Student: The target is endoribonuclease L-PSP from Pseudomonadota: MNTIPLPQGNYRPAKRHADIIYTAGMTPRREGVLIQHGPVANDVPLSEYREAVMLACANAIAAAHSLLMPDEIVADVLSMTVFIASRSDFTAHAQLADYASDYLLERYGSAGIGARAAVGVISLPGSSPVEIQLVVAAGKASP

The starting nanobody is: EVQLVESGGGVVQPGGSLRLSCVASRIIVSLRIMAWYRQTPGNQRDWLATIFTSGSIDYADSVKGRFTVSRDNAKNTVYLQMNSLRPEDTALYYCRDSSRNYWGQGTLVTVSS

Folding the sequences together gives this model.
């Protein structure tokens, strides 16, 4: 599990209301440093971005995990929004976002697959290629 | 300023082998997504392989089984081992820091009978 990324501004990494945890948008930072810059290039294979997409998702999960009680797990991933810094002719949003969905599927099974949006944007903070925001439900671990 | 210096290119007969090196300065290659590409005159660069920060490696179908990427963190170097070379592998070979979009100047590989 990655450590919680520090906020890059006046916001919390995650906020909890009842059993529901909302994360901030997370970029693919490791120890404060982006492992990759965007925008997503059209002249390279999409798979060059899979580690960055997975890391952004892992950072969002780490933020959600920080608000779990010791006996709780992420019981359900309710919503994932994938923001992609891309050119206007980029059309592989769903395929890029699938790197995050595959990560969640491997970790949580069917509970990791919720509602999803994958959308292009002109730019992201720090020239990040992607940013991921999650909404998850906390639950008790099964004995 | 980042520099990526490729070496190890040369002339080799079909079926032969070469090992290319990419020595990096001012970056740590194990913390970067690094890649190999090649280019023939008048064409776009062709992707060959990517080594991720995790150490996992993706290969293009055209080179899978013949080319192997590795890195030596102590020497800050990424390697491309090329086996079973064919005339169509003749190209200028580039190392790339895909994390920050830096390119080397390339090393020429010529496969000729």
């Amino acid at each position: 599990m990655n450590t919680i990324p520090l906020p890059q501004g006046n916001y919390r990494p995650a906020k909890r209301h009842a059993d529901i945890i909302y994360t901030a948008g997370m970029t693919p930072r490791r120890e404060g440093v982006l492992i990759q810059h965007g925008p997503v290039a059209n002249d390279v294979p999409l798979s060059e971005y899979r580690e960055a997409v997975m890391l952004a998702c892992a950072n969002a999960i780490a933020a959600a995990h920080s608000l779990l009680m010791p006996d709780e797990i992420v019981a359900d991933v309710l919503s994932m929004t994938v923001f992609i810094a891309s050119r206007s002719d980029f059309t592989a949003h769903a395929q890029l976002a699938d790197y995050a969905s595959d990560y969640l599927l491997e970790r949580y099974g069917s509970a990791g697959i919720g509602a999803r949006a994958a959308v292009g944007v002109i730019s992201l903070p720090g020239s990040s290629p992607v940013e991921i925001q999650l909404v998850v439900a906390a639950g008790k671990a099964s004995p | 300023e980042v520099q990526l210096v490729e070496s190890g290119g040369g002339v080799v007969q079909p079926g032969g082998s070469l090992r290319l090196s990419c020595v990096a300065s001012r970056i740590i290659v194990s913390l970067r997504i690094m890649a190999w590409y090649r280019q023939t005159p008048g064409n776009q660069r062709d992707w060959l392989a990517t080594i991720f920060t995790s150490g996992s490696i993706d290969y293009a179908d055209s080179v899978k089984g013949r080319f192997t990427v590795s890195r030596d963190n102590a020497k800050n170097t990424v390697y491309l081992q090329m086996n079973s070379l064919r005339p169509e592998d003749t190209a200028l070979y580039y190392c790339r820091d895909s994390s920050r979009n830096y390119w080397g100047q390339g090393t020429l590989v010529t496969v000729s009978s």

All structures and binding effects here are computed predictions, not measurements. What does T53I do to the binder?

Tutor: It is predicted to impair binding. In CDR2, T53 hydrogen-bonds to target R30 and E51. Isoleucine lacks the hydroxyl, a likely cause, though its own placement is uncertain.

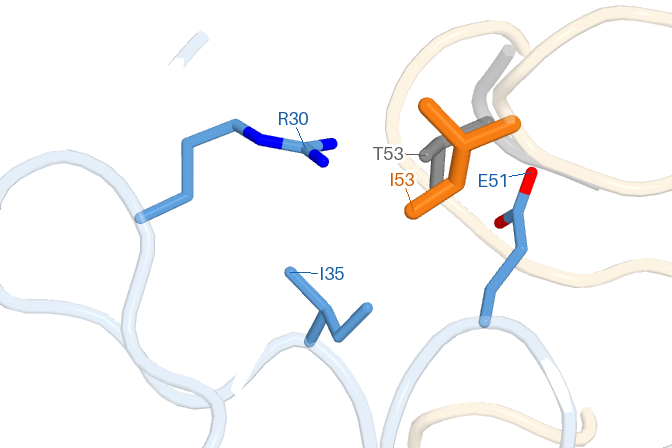
T53I beside target R30, I35 and E51, with the old side chain gray, the new one orange and target residues blue. Dashes in these pictures mark polar contacts in a single prediction; the text goes by what most predictions agree on, which may be fewer bonds.

Student: And S54Q, next door?

Tutor: Predicted binding is improved, making this design the incumbent. The backbone hydrogen bond to target E51 survives, and the longer side chain now rests against target R30, which probably supplies the gain.

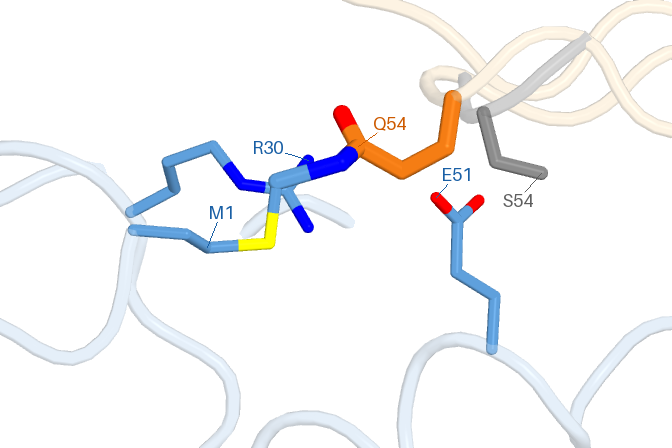
S54Q with target R30 and E51.

Student: From there, what about Q54K+R96F+S99Y?

Tutor: Predicted binding is sharply reduced. In the incumbent's CDR3, R96 only grazes target V44 and E48, while S99 hydrogen-bonds to the target backbone at I35 and H37. Two aromatic rings may crowd this region, but there is no reliable model, and no single mutation can be blamed.

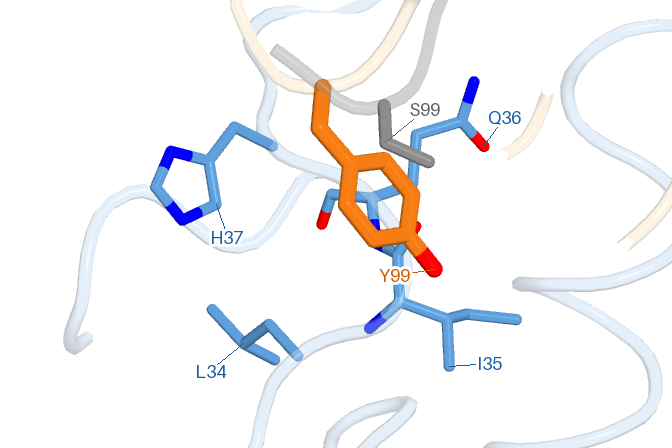
S99Y overlaid on the earlier pose, with target L34 through H37.

Student: What happens with S30R?

Tutor: Predicted binding is essentially unchanged. Neither residue makes a lasting target contact from this CDR1 position, and the incumbent keeps serine.

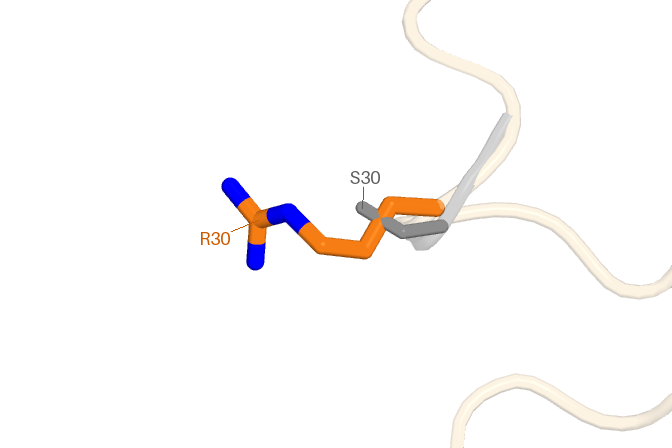
S30R, with no target residue near enough to draw.

Student: How does F52L fare?

Tutor: It is expected to be a much weaker binder. F52 in CDR2 lies against E48, R50 and E51 on a target helix. Leucine loses the E48 contact, suggesting that a broad ring better covers the nonpolar stems of these charged residues.

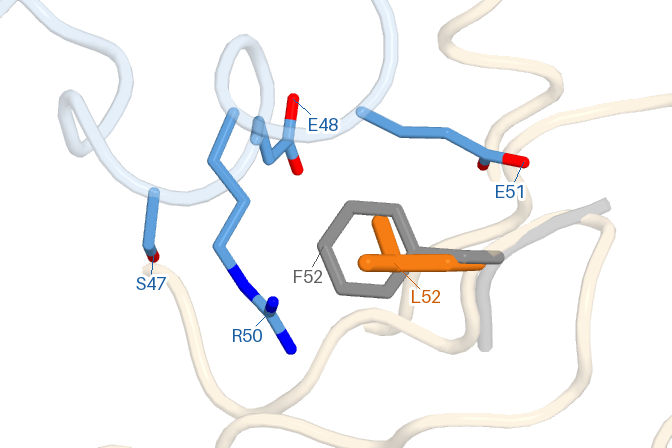
F52L with target S47, E48, R50 and E51.

Student: What about I33M+D58T+R100S?

Tutor: This combination is predicted to impair binding severely. It replaces I33, which touches target Q36; D58, which forms a salt bridge with target R50; and R100, which contacts target L34 and H37. With all three CDRs altered and no dependable structure, their effects cannot be separated.

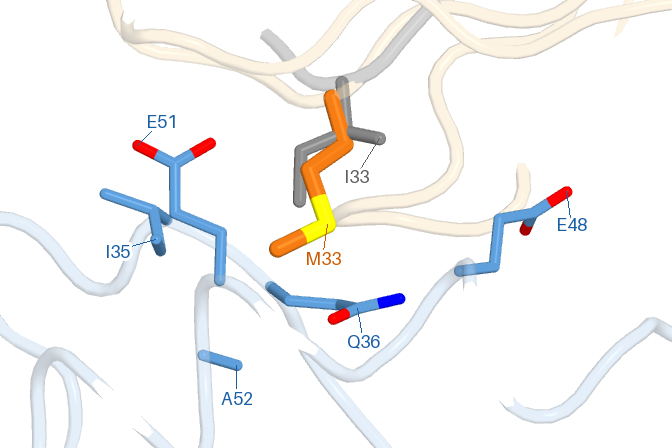
I33M with target I35, Q36, E48 and E51.

Student: And D58Y alone?

Tutor: Predicted binding is greatly reduced. The tyrosine cannot be placed reliably, but a neutral ring cannot reproduce the salt bridge from CDR2 to target R50. Lost charge, added bulk or both could be responsible.

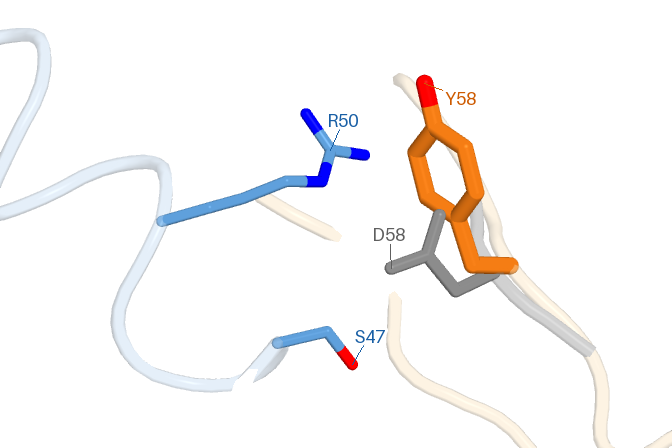
D58Y overlaid on the earlier pose, with target S47 and R50.

Student: What does R100W do?

Tutor: The design is expected to be a weaker binder. Tryptophan still leans on target H37 but loses arginine's hydrogen bond to the backbone of target L34. Binder S99 gains a backbone hydrogen bond to target H37, apparently too little to compensate.

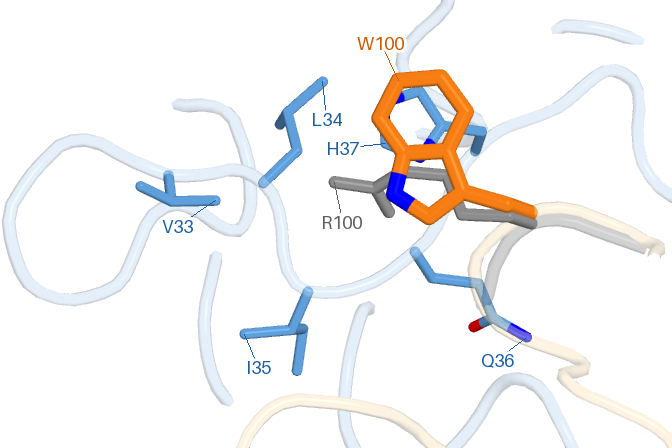
R100W with target V33 through H37.

Student: How about T53H?

Tutor: Predicted binding is strongly reduced, and the bound arrangement is unclear. Histidine can form hydrogen bonds, so polarity alone seems insufficient. Together with T53I, this suggests that the spot beside target R30 and E51 suits a small side chain bearing a hydroxyl.

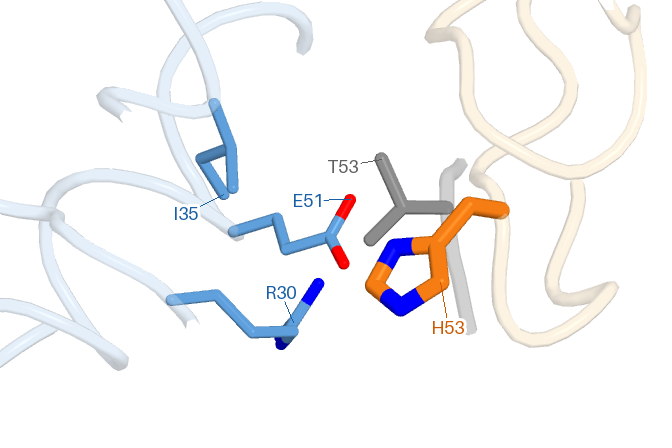
T53H with target R30, I35 and E51.

Student: What comes of S30R+I33V+Q54I?

Tutor: It is predicted to improve binding and becomes the incumbent. Binder R30 now forms a salt bridge with target E31. V33 retains the contact with target Q36 and adds packing and a backbone-to-backbone hydrogen bond with target I35. I54 keeps its backbone bond to target E51 and packs there instead of against target R30.

Other contacts shift from CDR3 toward CDR1. Binder L31 now touches target E31 and V33, and binder R32 bonds to the backbone of target L34, while binder S99 and R100 lose their bonds to that loop. Since S30R alone makes no clear difference, its salt bridge seems to depend on the accompanying mutations, but none can be credited individually.

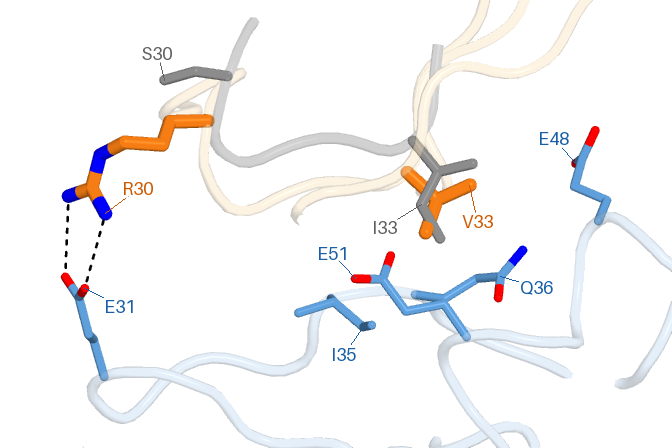
I33V and S30R with target E31, I35, Q36, E48 and E51.

Student: On that background, what about F52K+S98N+R100T?

Tutor: A far weaker binder is expected. In the incumbent, F52 covers the target helix, S98 touches target Q36, and R100 rests on target P39, near the like-charged target R87. Losing the ring is a plausible cause given F52L, but the new contacts are unresolved and the other mutations may contribute.

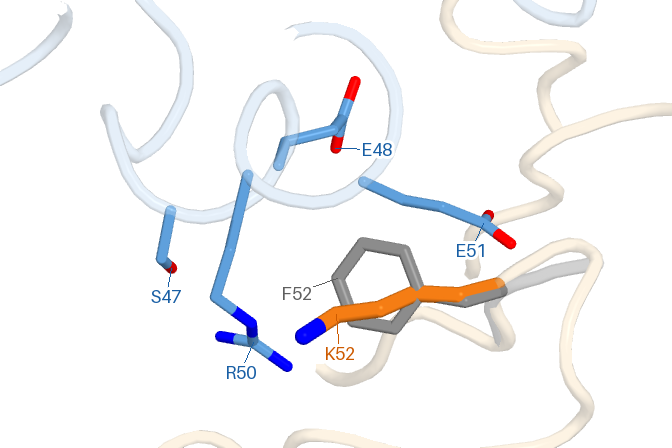
F52K overlaid on the earlier pose, with target S47, E48, R50 and E51.

Student: And R32L?

Tutor: Predicted binding is reduced. This CDR1 arginine hydrogen-bonds to target H37 and the backbone of target L34. Leucine offers only a nonpolar contact with target I35, which seems a poor exchange on a loop presenting polar partners.

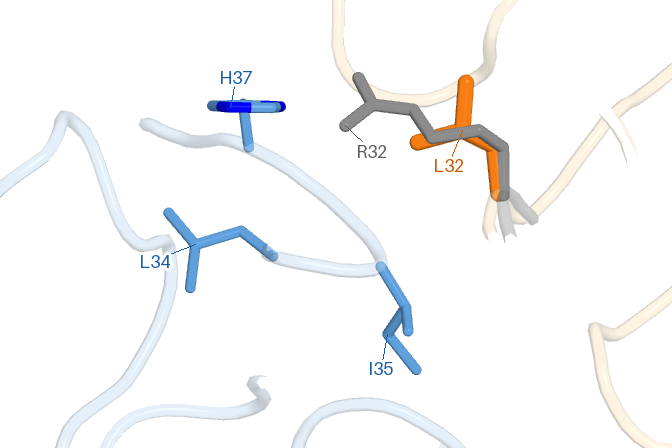
R32L with target L34, I35 and H37.

Student: What does F52W do?

Tutor: It is predicted to impair binding greatly. No trustworthy pose emerges, but the double ring may be too large for phenylalanine's place against target E48, R50 and E51. Being aromatic is apparently not enough.

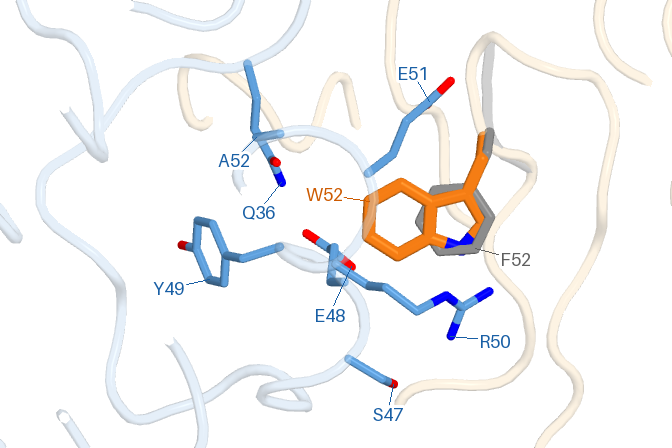
F52W overlaid on the earlier pose, with target Q36 and S47 through A52.

Student: How does S98L fare?

Tutor: Predicted binding is heavily reduced. Serine in CDR3 sits against target Q36, where a larger, branched side chain may not fit, although leucine's position remains uncertain.

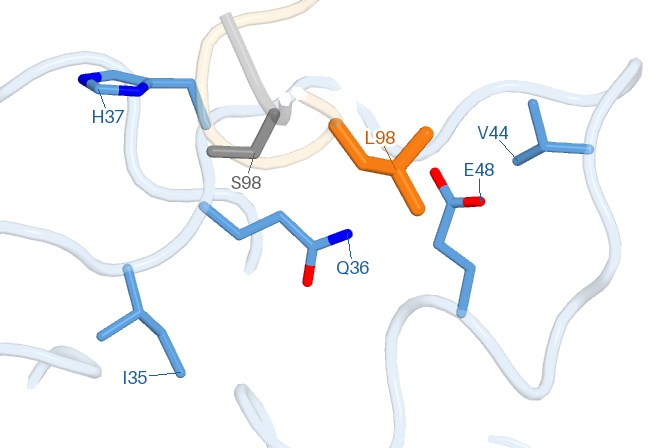
S98L overlaid on the earlier pose, with target Q36, H37, V44 and E48.

Student: And S98G?

Tutor: This design is expected to be a stronger binder and becomes the incumbent. The contact with target Q36 gives way to a backbone-to-backbone hydrogen bond with target H37. Flexible and lacking a side chain, glycine probably lets the main chains approach, which also fits the leucine result.

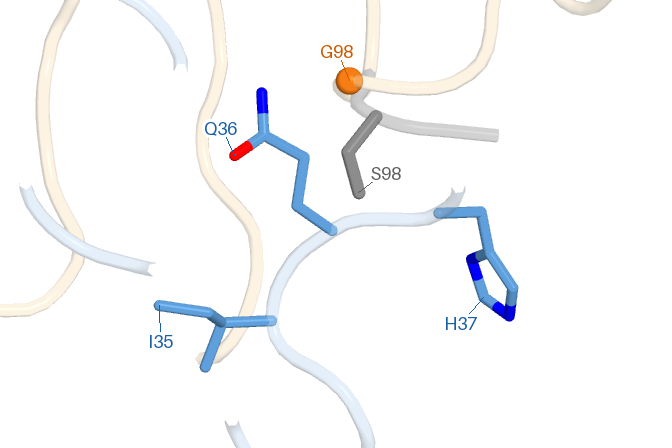
S98G with target I35, Q36 and H37.

Student: What about V33L+F52Y+T53R?

Tutor: Predicted binding is much reduced. Each mutation enlarges a residue already in contact: binder V33 with target I35 and Q36, F52 with the helix, and T53 with target R30, I35 and E51. Crowding is plausible, but without a credible structure or these mutations taken singly, the cause stays open.

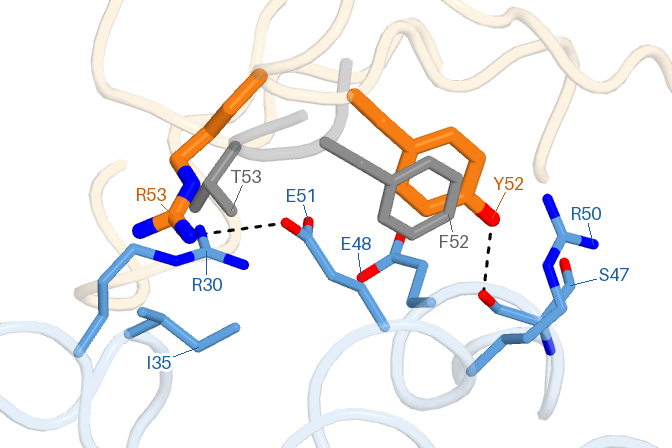
T53R and F52Y with target R30, I35, E48, R50 and E51.

Student: Which design is best overall?

Tutor: The one carrying S30R+I33V+S54I+S98G. Its interface is confidently modelled, and it is expected to be a much stronger binder than the start. Its sequence is: EVQLVESGGGVVQPGGSLRLSCVASRIIVRLRVMAWYRQTPGNQRDWLATIFTIGSIDYADSVKGRFTVSRDNAKNTVYLQMNSLRPEDTALYYCRDGSRNYWGQGTLVTVSS

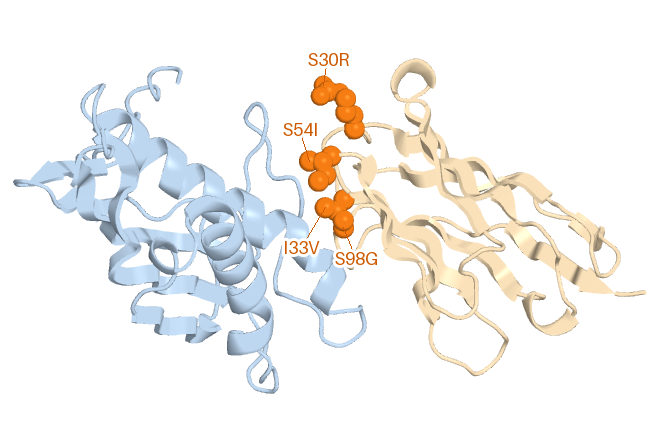
The final complex, with the target pale blue, the binder pale orange and side chains that differ from the start as orange spheres.

Student: So what does this target want from a binder?

Tutor: On the target's helix, the predictions favor a close fit with complementary polar groups. Binder position 52 prefers phenylalanine over leucine or tryptophan, T53 supplies a compact hydroxyl for target R30 and E51, and D58 provides a negative charge for target R50. Position 54 bonds through its backbone and accommodates glutamine or isoleucine. Binder Y37, T50 and R96 give target E48 polar partners, though their individual importance is untested.

Along the target loop from E31 to H37, the predictions favor backbone pairing through small residues, binder V33 and G98, supported by hydrogen bonds from binder R32 and, in this setting, a salt bridge from binder R30. They argue against adding bulk at binder positions 52, 53 and 98, and against trading the polar contacts at 32, 53 and 58 for hydrophobic side chains.